# Nanobody variants against MPN_089

The target is the bacterial type I restriction enzyme specificity protein MPN_089.

Target sequence: MCKIVNLFRGEYITRKNTNKGTIPVILGGQEPAYYIDKYNHDGEVVVVSRSGASAGFVSYWNQKVFITDGFGYEGKRELITEKYLYYVLKNIEIDLSLMKRGAGVPHINVQALGRIKLSIPSVLKQQRIAGILDRFDDLCNDLTLELLAEIEARQKRYEYYRDKLLSF

Starting nanobody, numbered sequentially: EVQLVESGGGVVQPGGSLRLSCAASIFTISIVVLYWYRQAAGIERELIASITSSGNTNYVDSVKGRFTISRDNSENTMYLQMNSLRAEDTGLYYCAAQNHFRYFPPKQYWGQGTLVTVSS

Structure prediction before any mutation:
């Protein structure tokens, strides 16, 4: 892995030492931790969370972000694309989470991440594979949003009739 | 298909006010982060305001105190109240929505944009 990517280490911050803004802070988990007025990366990046219960979580971003407790990866030119890297690392996310070490709050060793062996086809094949997977992700995102909206509508309808039936 | 539709753009004098609307269809706005972007001619699109699913609002410095982002979940609509408008606020205004589902990369959904012109 380390031979085919550029590493950007996250920078320590606390919420107290930041100004509120529109840039997501990438700490761990699926949602931004909070939003500030600074960024330390702009563009495509694959983030692997370093510490705690979210250690080994893999996310992909293509915007201004502030990476804090994690490792940001860009593909080296002509070797690997960020989207392909994302899908390959996401596919082994459980194995990444099992790499965490240490007493107290466990964390992932950056050198252990760099030693991971990845299957690297040609850039054209990477783009084709990532393009197929992107289309599936887009469909799943769209479907998930539609289903969640339907669930909310059904829950509101249930709550209305429950309240109506219980009012004497 | 997920859709976001902006409205409320127009021509206004400096110091004037406009209220932009962004209506969502297919999905409910309560489960996404919502954004306003603006794009002046020859410049990259810039993020100017956001509102999280929990209602936390964020602004860039150039609009703080003049612009207010809000949402009405019952109307499934986001708003941008723009006060004390200046010539530098002229541009195409886009709404956007982003989800953060566990199993997928974040996907950002875009509106078509509404034009705001601030001129005398």
């Amino acid at each position: 892995m380390c031979k085919i990517v550029n590493l950007f280490r996250g920078e320590y911050i606390t919420r107290k030492n930041t100004n509120k803004g529109t840039i997501p802070v990438i700490l761990g988990g699926q949602e931004p931790a909070y939003y500030i007025d600074k960024y330390n990366h702009d563009g495509e990046v694959v983030v692997v969370s370093r510490s705690g219960a979210s250690a080994g979580f893999v996310s992909y971003w293509n915007q201004k972000v502030f990476i804090t407790d994690g490792f940001g990866y860009e593909g080296k030119r002509e070797l690997i694309t960020e989207k392909y890297l994302y899908y390959v690392l996401k596919n082994i996310e459980i194995d990444l989470s099992l790499m965490k070490r240490g007493a107290g709050v466990p964390h992932i060793n950056v050198q252990a991440l760099g030693r991971i062996k990845l299957s690297i086809p040609s850039v054209l094949k990477q783009q084709r594979i990532a393009g197929i997977l992107d289309r599936f992700d887009d469909l799943c995102n769209d479907l998930t949003l539609e289903l969640l909206a339907e669930i909310e509508a059904r829950q509101k309808r249930y709550e209305y009739y429950r309240d109506k039936l219980l009012s004497f | 298909e997920v859709q976001l539709v902006e409205s409320g753009g127009g021509v206004v004098q400096p110091g004037g006010s406009l209220r932009l609307s962004c209506a969502a269809s297919i999905f409910t706005i309560s489960i996404v982060v919502l954004y306003w972007y603006r794009q002046a001619a020859g410049i990259e699109r810039e993020l100017i305001a956001s509102i999280t699913s929990s209602g936390n609002t964020n602004y860039v410095d150039s609009v703080k105190g003049r612009f207010t982002i809000s949402r009405d979940n019952s109307e499934n609509t986001m708003y941008l109240q723009m006060n004390s408008l200046r010539a530098e606020d002229t541009g195409l205004y886009y709404c956007a929505a982003q989800n953060h589902f566990r199993y997928f990369p974040p996907k950002q959904y875009w509106g078509q944009g509404t034009l705001v012109t601030v001129s005398s």

All structures are computer models, and the binding effects are predicted from them rather than measured.

## CDR3 base, CDR1 and CDR2

Tyr109Arg, at the end of CDR3, ranks lower than the starting design. The tyrosine hydrogen-bonds to Asp142 and rests against Leu145 on a target helix, whereas the arginine cannot be placed reliably. A flexible cation is probably a poor substitute for a ring that suits both partners.

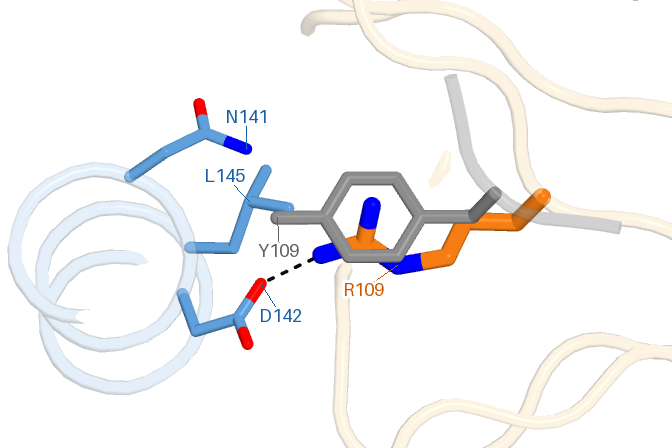
Tyr109Arg near target Asp142 and Leu145, with the old side chain gray, the new one orange and target residues blue. The close-ups each come from a single predicted structure, whose polar contacts are dashed; the description keeps to bonds found in a majority of the models.

In CDR1, Val32Ser is predicted to be tolerated, without displacing the starting design. Valine grazes target Leu145, and serine merely brushes target Tyr35. Elsewhere, gains and losses may cancel: binder Val2, for example, picks up a contact with target Leu145 as binder Phe27 loses one.

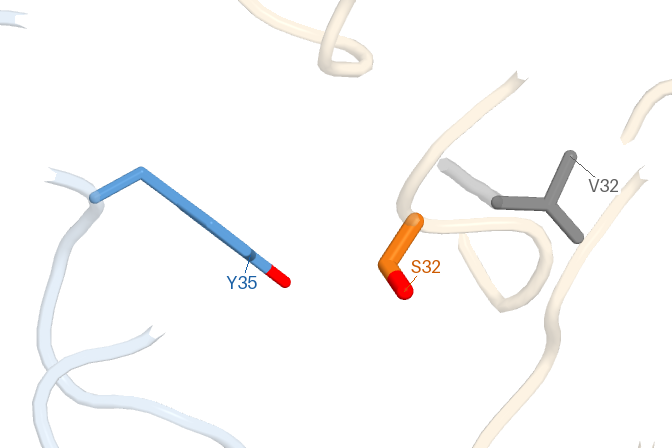
Val32Ser near target Tyr35, with the old binder laid onto the new pose.

Predicted affinity decreases with Asn58Lys in CDR2. The asparagine lies against target loop residues Lys20, Gly21 and Thr22 and strand residue Tyr35, while the lysine's position is uncertain. Its extra length, or repulsion from target Lys20, may be responsible.

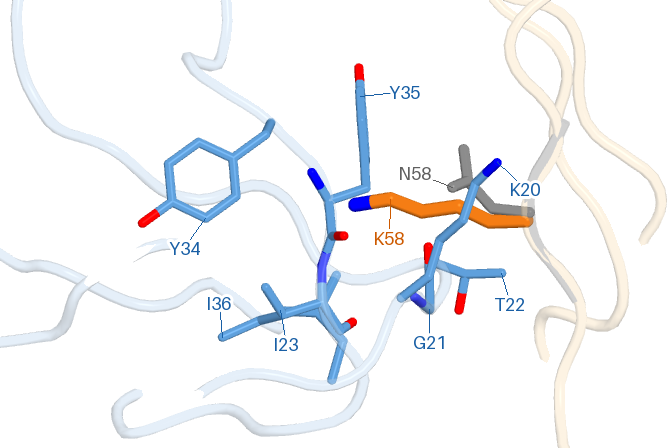
Asn58Lys laid onto the earlier pose, near target Lys20, Gly21, Thr22 and Tyr35.

Asn56Glu, also in CDR2, ranks higher and becomes the running best. The asparagine has no consistent partner, but glutamate forms a salt bridge with target Arg15 and leans on target Lys20. An acid appears to complement this basic loop.

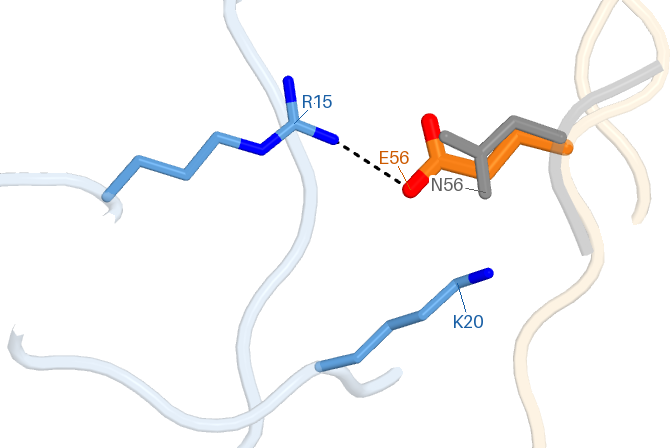
Asn56Glu beside target Arg15 and Lys20.

## CDR3 and CDR1 along the target helices

With Glu56 carried forward, Phe101Tyr in CDR3 is predicted to be damaging. Phenylalanine covers target Thr144, Leu145 and Leu148, of which tyrosine keeps only Thr144. The hydroxyl probably suits this largely nonpolar patch poorly. New backbone hydrogen bonds elsewhere in CDR3 do not compensate, and binder Gln98 and Pro106 lose contacts with target Gln63 and Trp61, respectively.

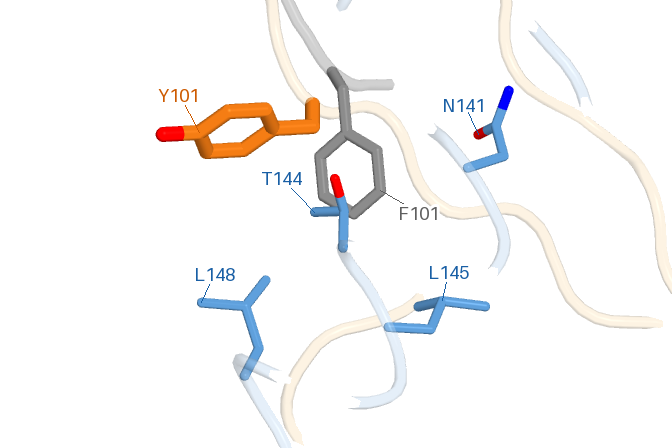
Phe101Tyr with target Thr144, Leu145 and Leu148.

Pro105Asn in CDR3 leaves predicted affinity essentially unchanged and is not kept. Asparagine preserves proline's packing against target Tyr60, Tyr86 and Asp137, and adds hydrogen bonds to target Tyr86, Tyr87, Asp137 and Asn141. These bonds may only repay the cost of stripping water from the polar groups.

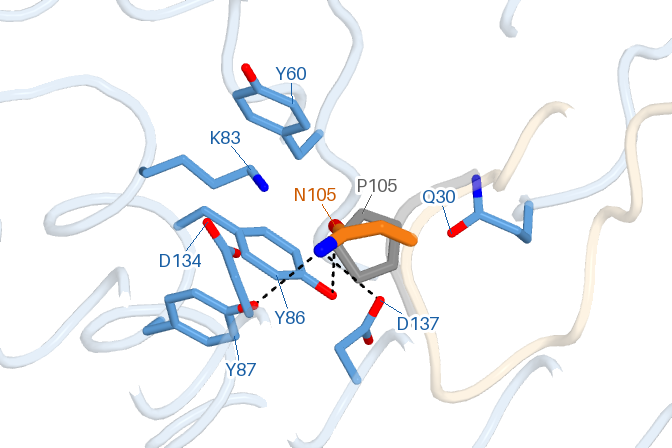
Pro105Asn among target Tyr60, Tyr86, Tyr87 and Asp137.

The CDR3 variant Asn99Gly/Lys107Phe ranks far lower than the running best. Binder Asn99 only skims target Asn141 and Leu145, while binder Lys107 lies along target Asp138 and Asn141 and forms a salt bridge with Asp142. Neither replacement has a dependable modelled position. Losing the charge pair or loosening the backbone could each matter, but the effects cannot be separated.

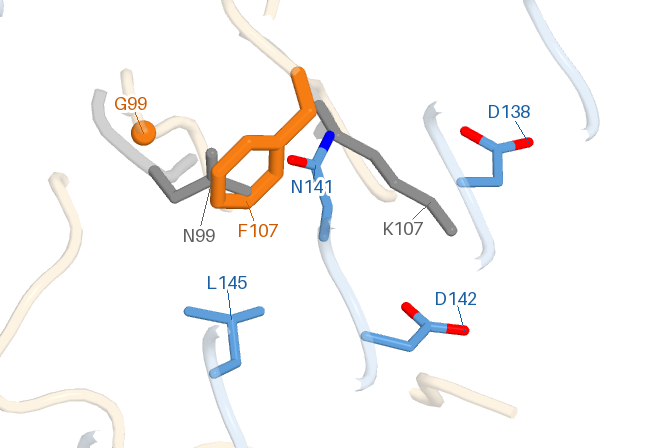
Asn99Gly/Lys107Phe near target Asp138, Asn141, Asp142 and Leu145.

Ser30Gly in CDR1 ranks about level, so the running best stands. Serine makes only marginal contact with target Glu152 and glycine has no lasting contact, suggesting that this side chain contributes little.

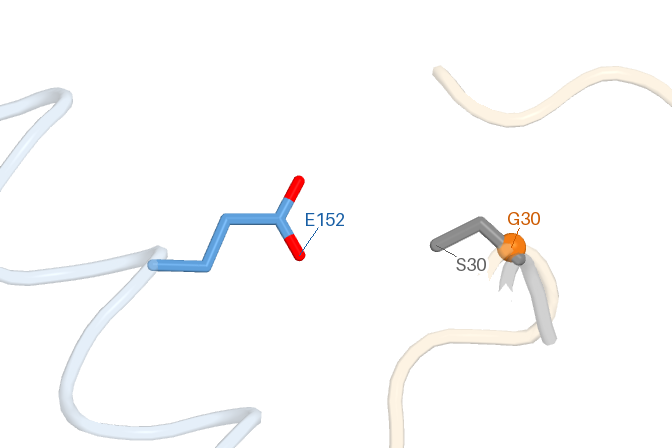
Ser30Gly beside target Glu152.

With Asn99Arg in CDR3, predicted affinity decreases sharply. Asparagine's light contact with target Asn141 and Leu145 gives way to an unresolved placement. So slight a contact hardly explains the loss; there may be no room for a long, charged side chain.

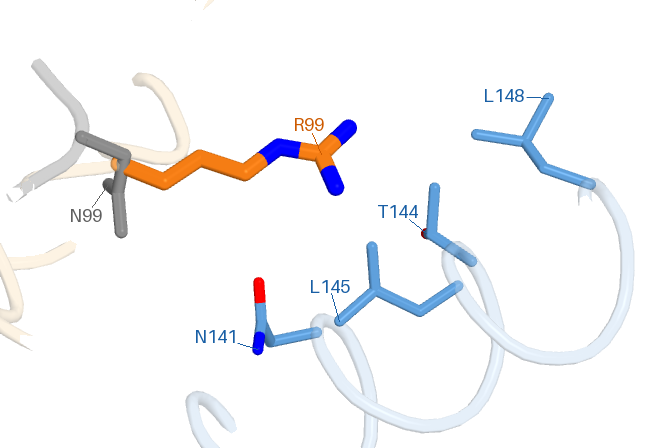
Asn99Arg with target Asn141, Thr144, Leu145 and Leu148.

Tyr109Gln is predicted to be severely damaging. Tyrosine engages target Asp142 and Leu145, whereas glutamine finds no well-defined arrangement. Since both glutamine and arginine can donate hydrogen bonds, that ability alone seems insufficient without the aromatic ring.

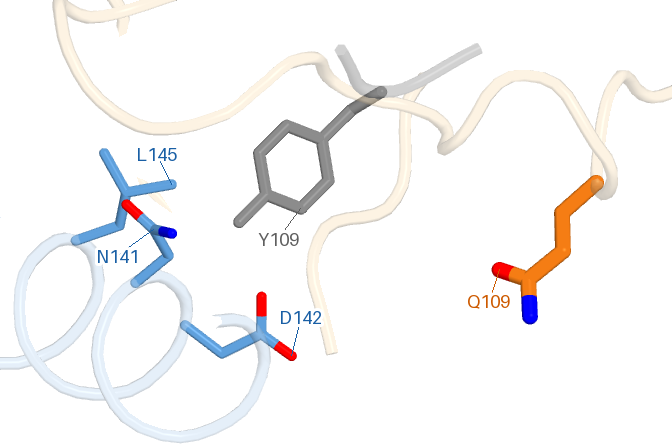
Tyr109Gln laid onto the earlier pose, near target Asn141, Asp142 and Leu145.

## CDR3 around target Trp61 and Tyr86

His100Phe is predicted to be advantageous and joins Glu56 in the running best. Histidine sits against target Glu31, Pro32 and Trp61, and phenylalanine retains these partners while also reaching Gln30. The larger, less polar ring probably fits the proline and tryptophan surfaces better.

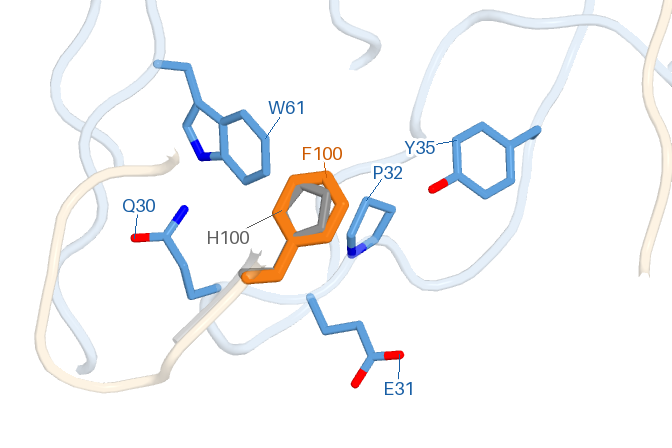
His100Phe with target Gln30, Glu31, Pro32 and Trp61.

For Asn99Thr/Pro105Ile, predicted affinity increases, and both mutations are carried forward. Threonine hydrogen-bonds to target Asn141 and touches Leu145, just as asparagine does in the Phe100 background. Isoleucine keeps proline's contacts with target Tyr60, Tyr86 and Asp137, extends to Lys83, and makes backbone hydrogen bonds to Asp137 and Asn141. In CDR2, Ser53 gains a hydrogen bond to target Glu31, while binder Asn58 parts from target Lys20 and Thr22.

Nonpolar bulk combined with a freed backbone amide could explain why this variant outranks the running best when Pro105Asn does not. Neither mutation is tested alone, however, so the credit belongs to the pair.

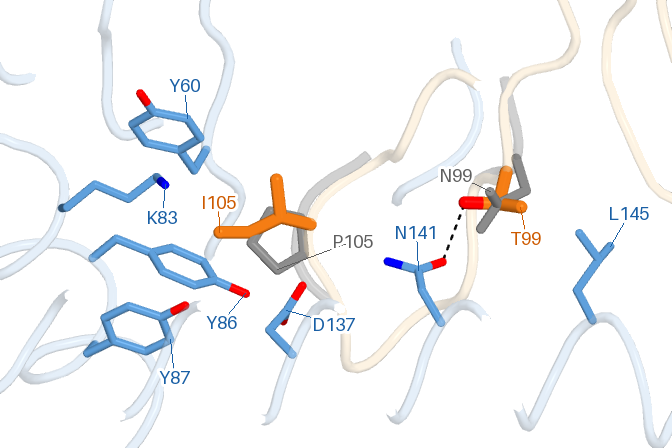
Asn99Thr/Pro105Ile with target Tyr60, Lys83, Tyr86, Asp137, Asn141 and Leu145.

## CDR1 and the second half of CDR3

Phe27Ile/Tyr109Thr ranks far below the running best. In CDR1, isoleucine maintains phenylalanine's contact with target Leu145. In CDR3, threonine loses tyrosine's hold on target Asp142 and Leu145 and gains no stable partner. The earlier variants make position 109 the likelier cause, although Phe27Ile may contribute.

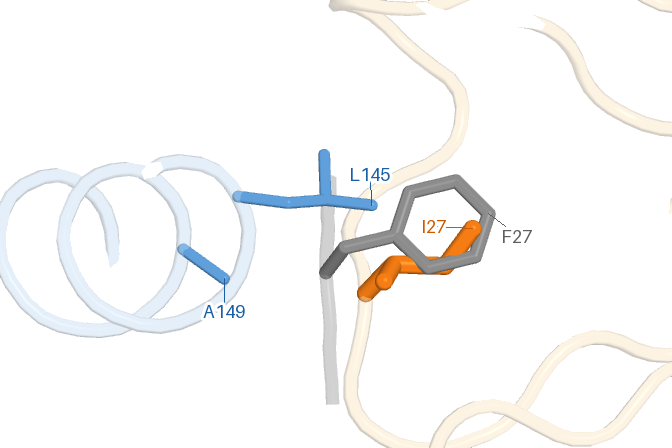
Phe27Ile near target Leu145 and Ala149.

Ile26Tyr/Pro106Thr is predicted to be tolerated but is not retained. The CDR1 isoleucine rests on target Glu146, whereas tyrosine only grazes Glu146 and Ala149. In CDR3, threonine meets target Gln30 and Trp61 as proline does. Binder Tyr109 gains packing against target Asp142, and framework Lys64 loses its hydrogen bond to the target Lys20 backbone, changes that may roughly balance.

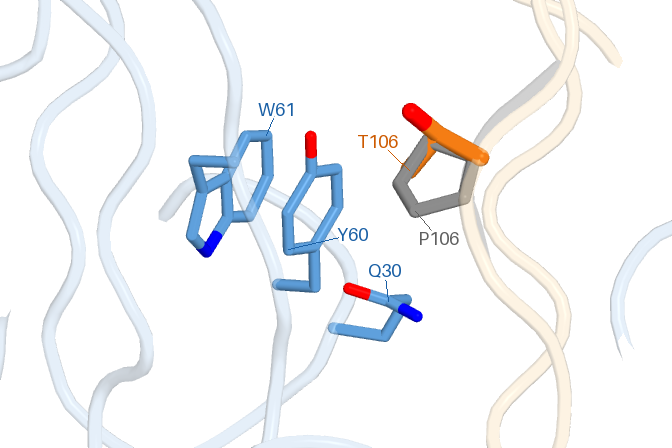
Pro106Thr beside target Gln30, Tyr60 and Trp61.

Phe104Leu in CDR3 ranks about the same as the running best, which stays in place. Leucine preserves the ring's contacts with target Asp137 and Cys140, adding one with Asn141 and a backbone hydrogen bond to Gln30. Binder Arg102 meanwhile loses its backbone bond to target Lys90. An aliphatic side chain apparently serves here as well as an aromatic one.

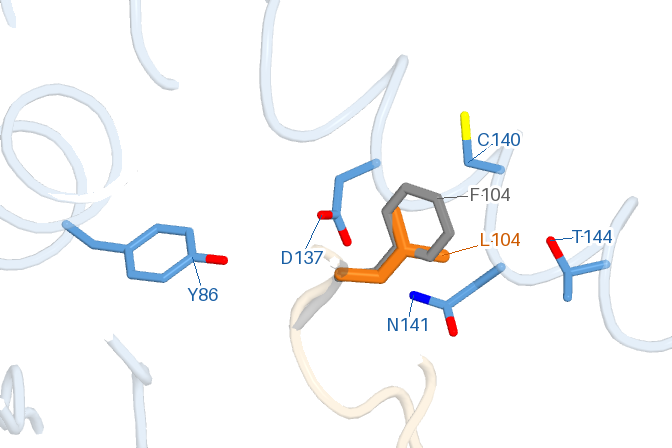
Phe104Leu with target Asp137, Cys140 and Asn141.

## The interface as a whole

The best design overall carries Asn56Glu/Asn99Thr/His100Phe/Pro105Ile. It ranks far higher than the start, and its interface is predicted with confidence.

Final sequence: EVQLVESGGGVVQPGGSLRLSCAASIFTISIVVLYWYRQAAGIERELIASITSSGETNYVDSVKGRFTISRDNSENTMYLQMNSLRAEDTGLYYCAAQTFFRYFIPKQYWGQGTLVTVSS

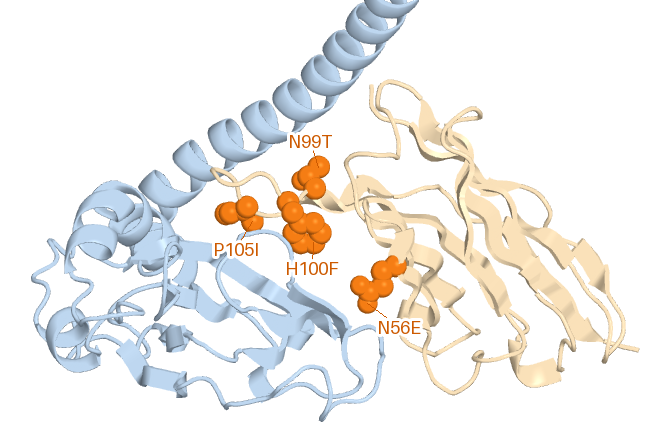
The final complex, with the target pale blue, the binder pale orange and side chains that differ from the start as orange spheres.

The predictions favor a binder whose CDR3 grips the target helix around Asn141, Asp142 and Leu145. They prefer phenylalanine at binder position 101 and tyrosine at 109, and support keeping Lys107 opposite the helix's acidic residues. They also favor Phe100 against target Pro32 and Trp61, a compact polar Thr99 paired with a nonpolar Ile105, and an acid at CDR2 position 56 facing target Arg15 and Lys20.

Binder positions 30, 32 and 104, and 26 and 106 together, accept the substitutions tried without predicted benefit. The models argue against adding a hydroxyl at 101, placing arginine at 99 or lysine at 58, combining Gly99 with Phe107, and replacing Tyr109 with a nonaromatic polar or charged residue.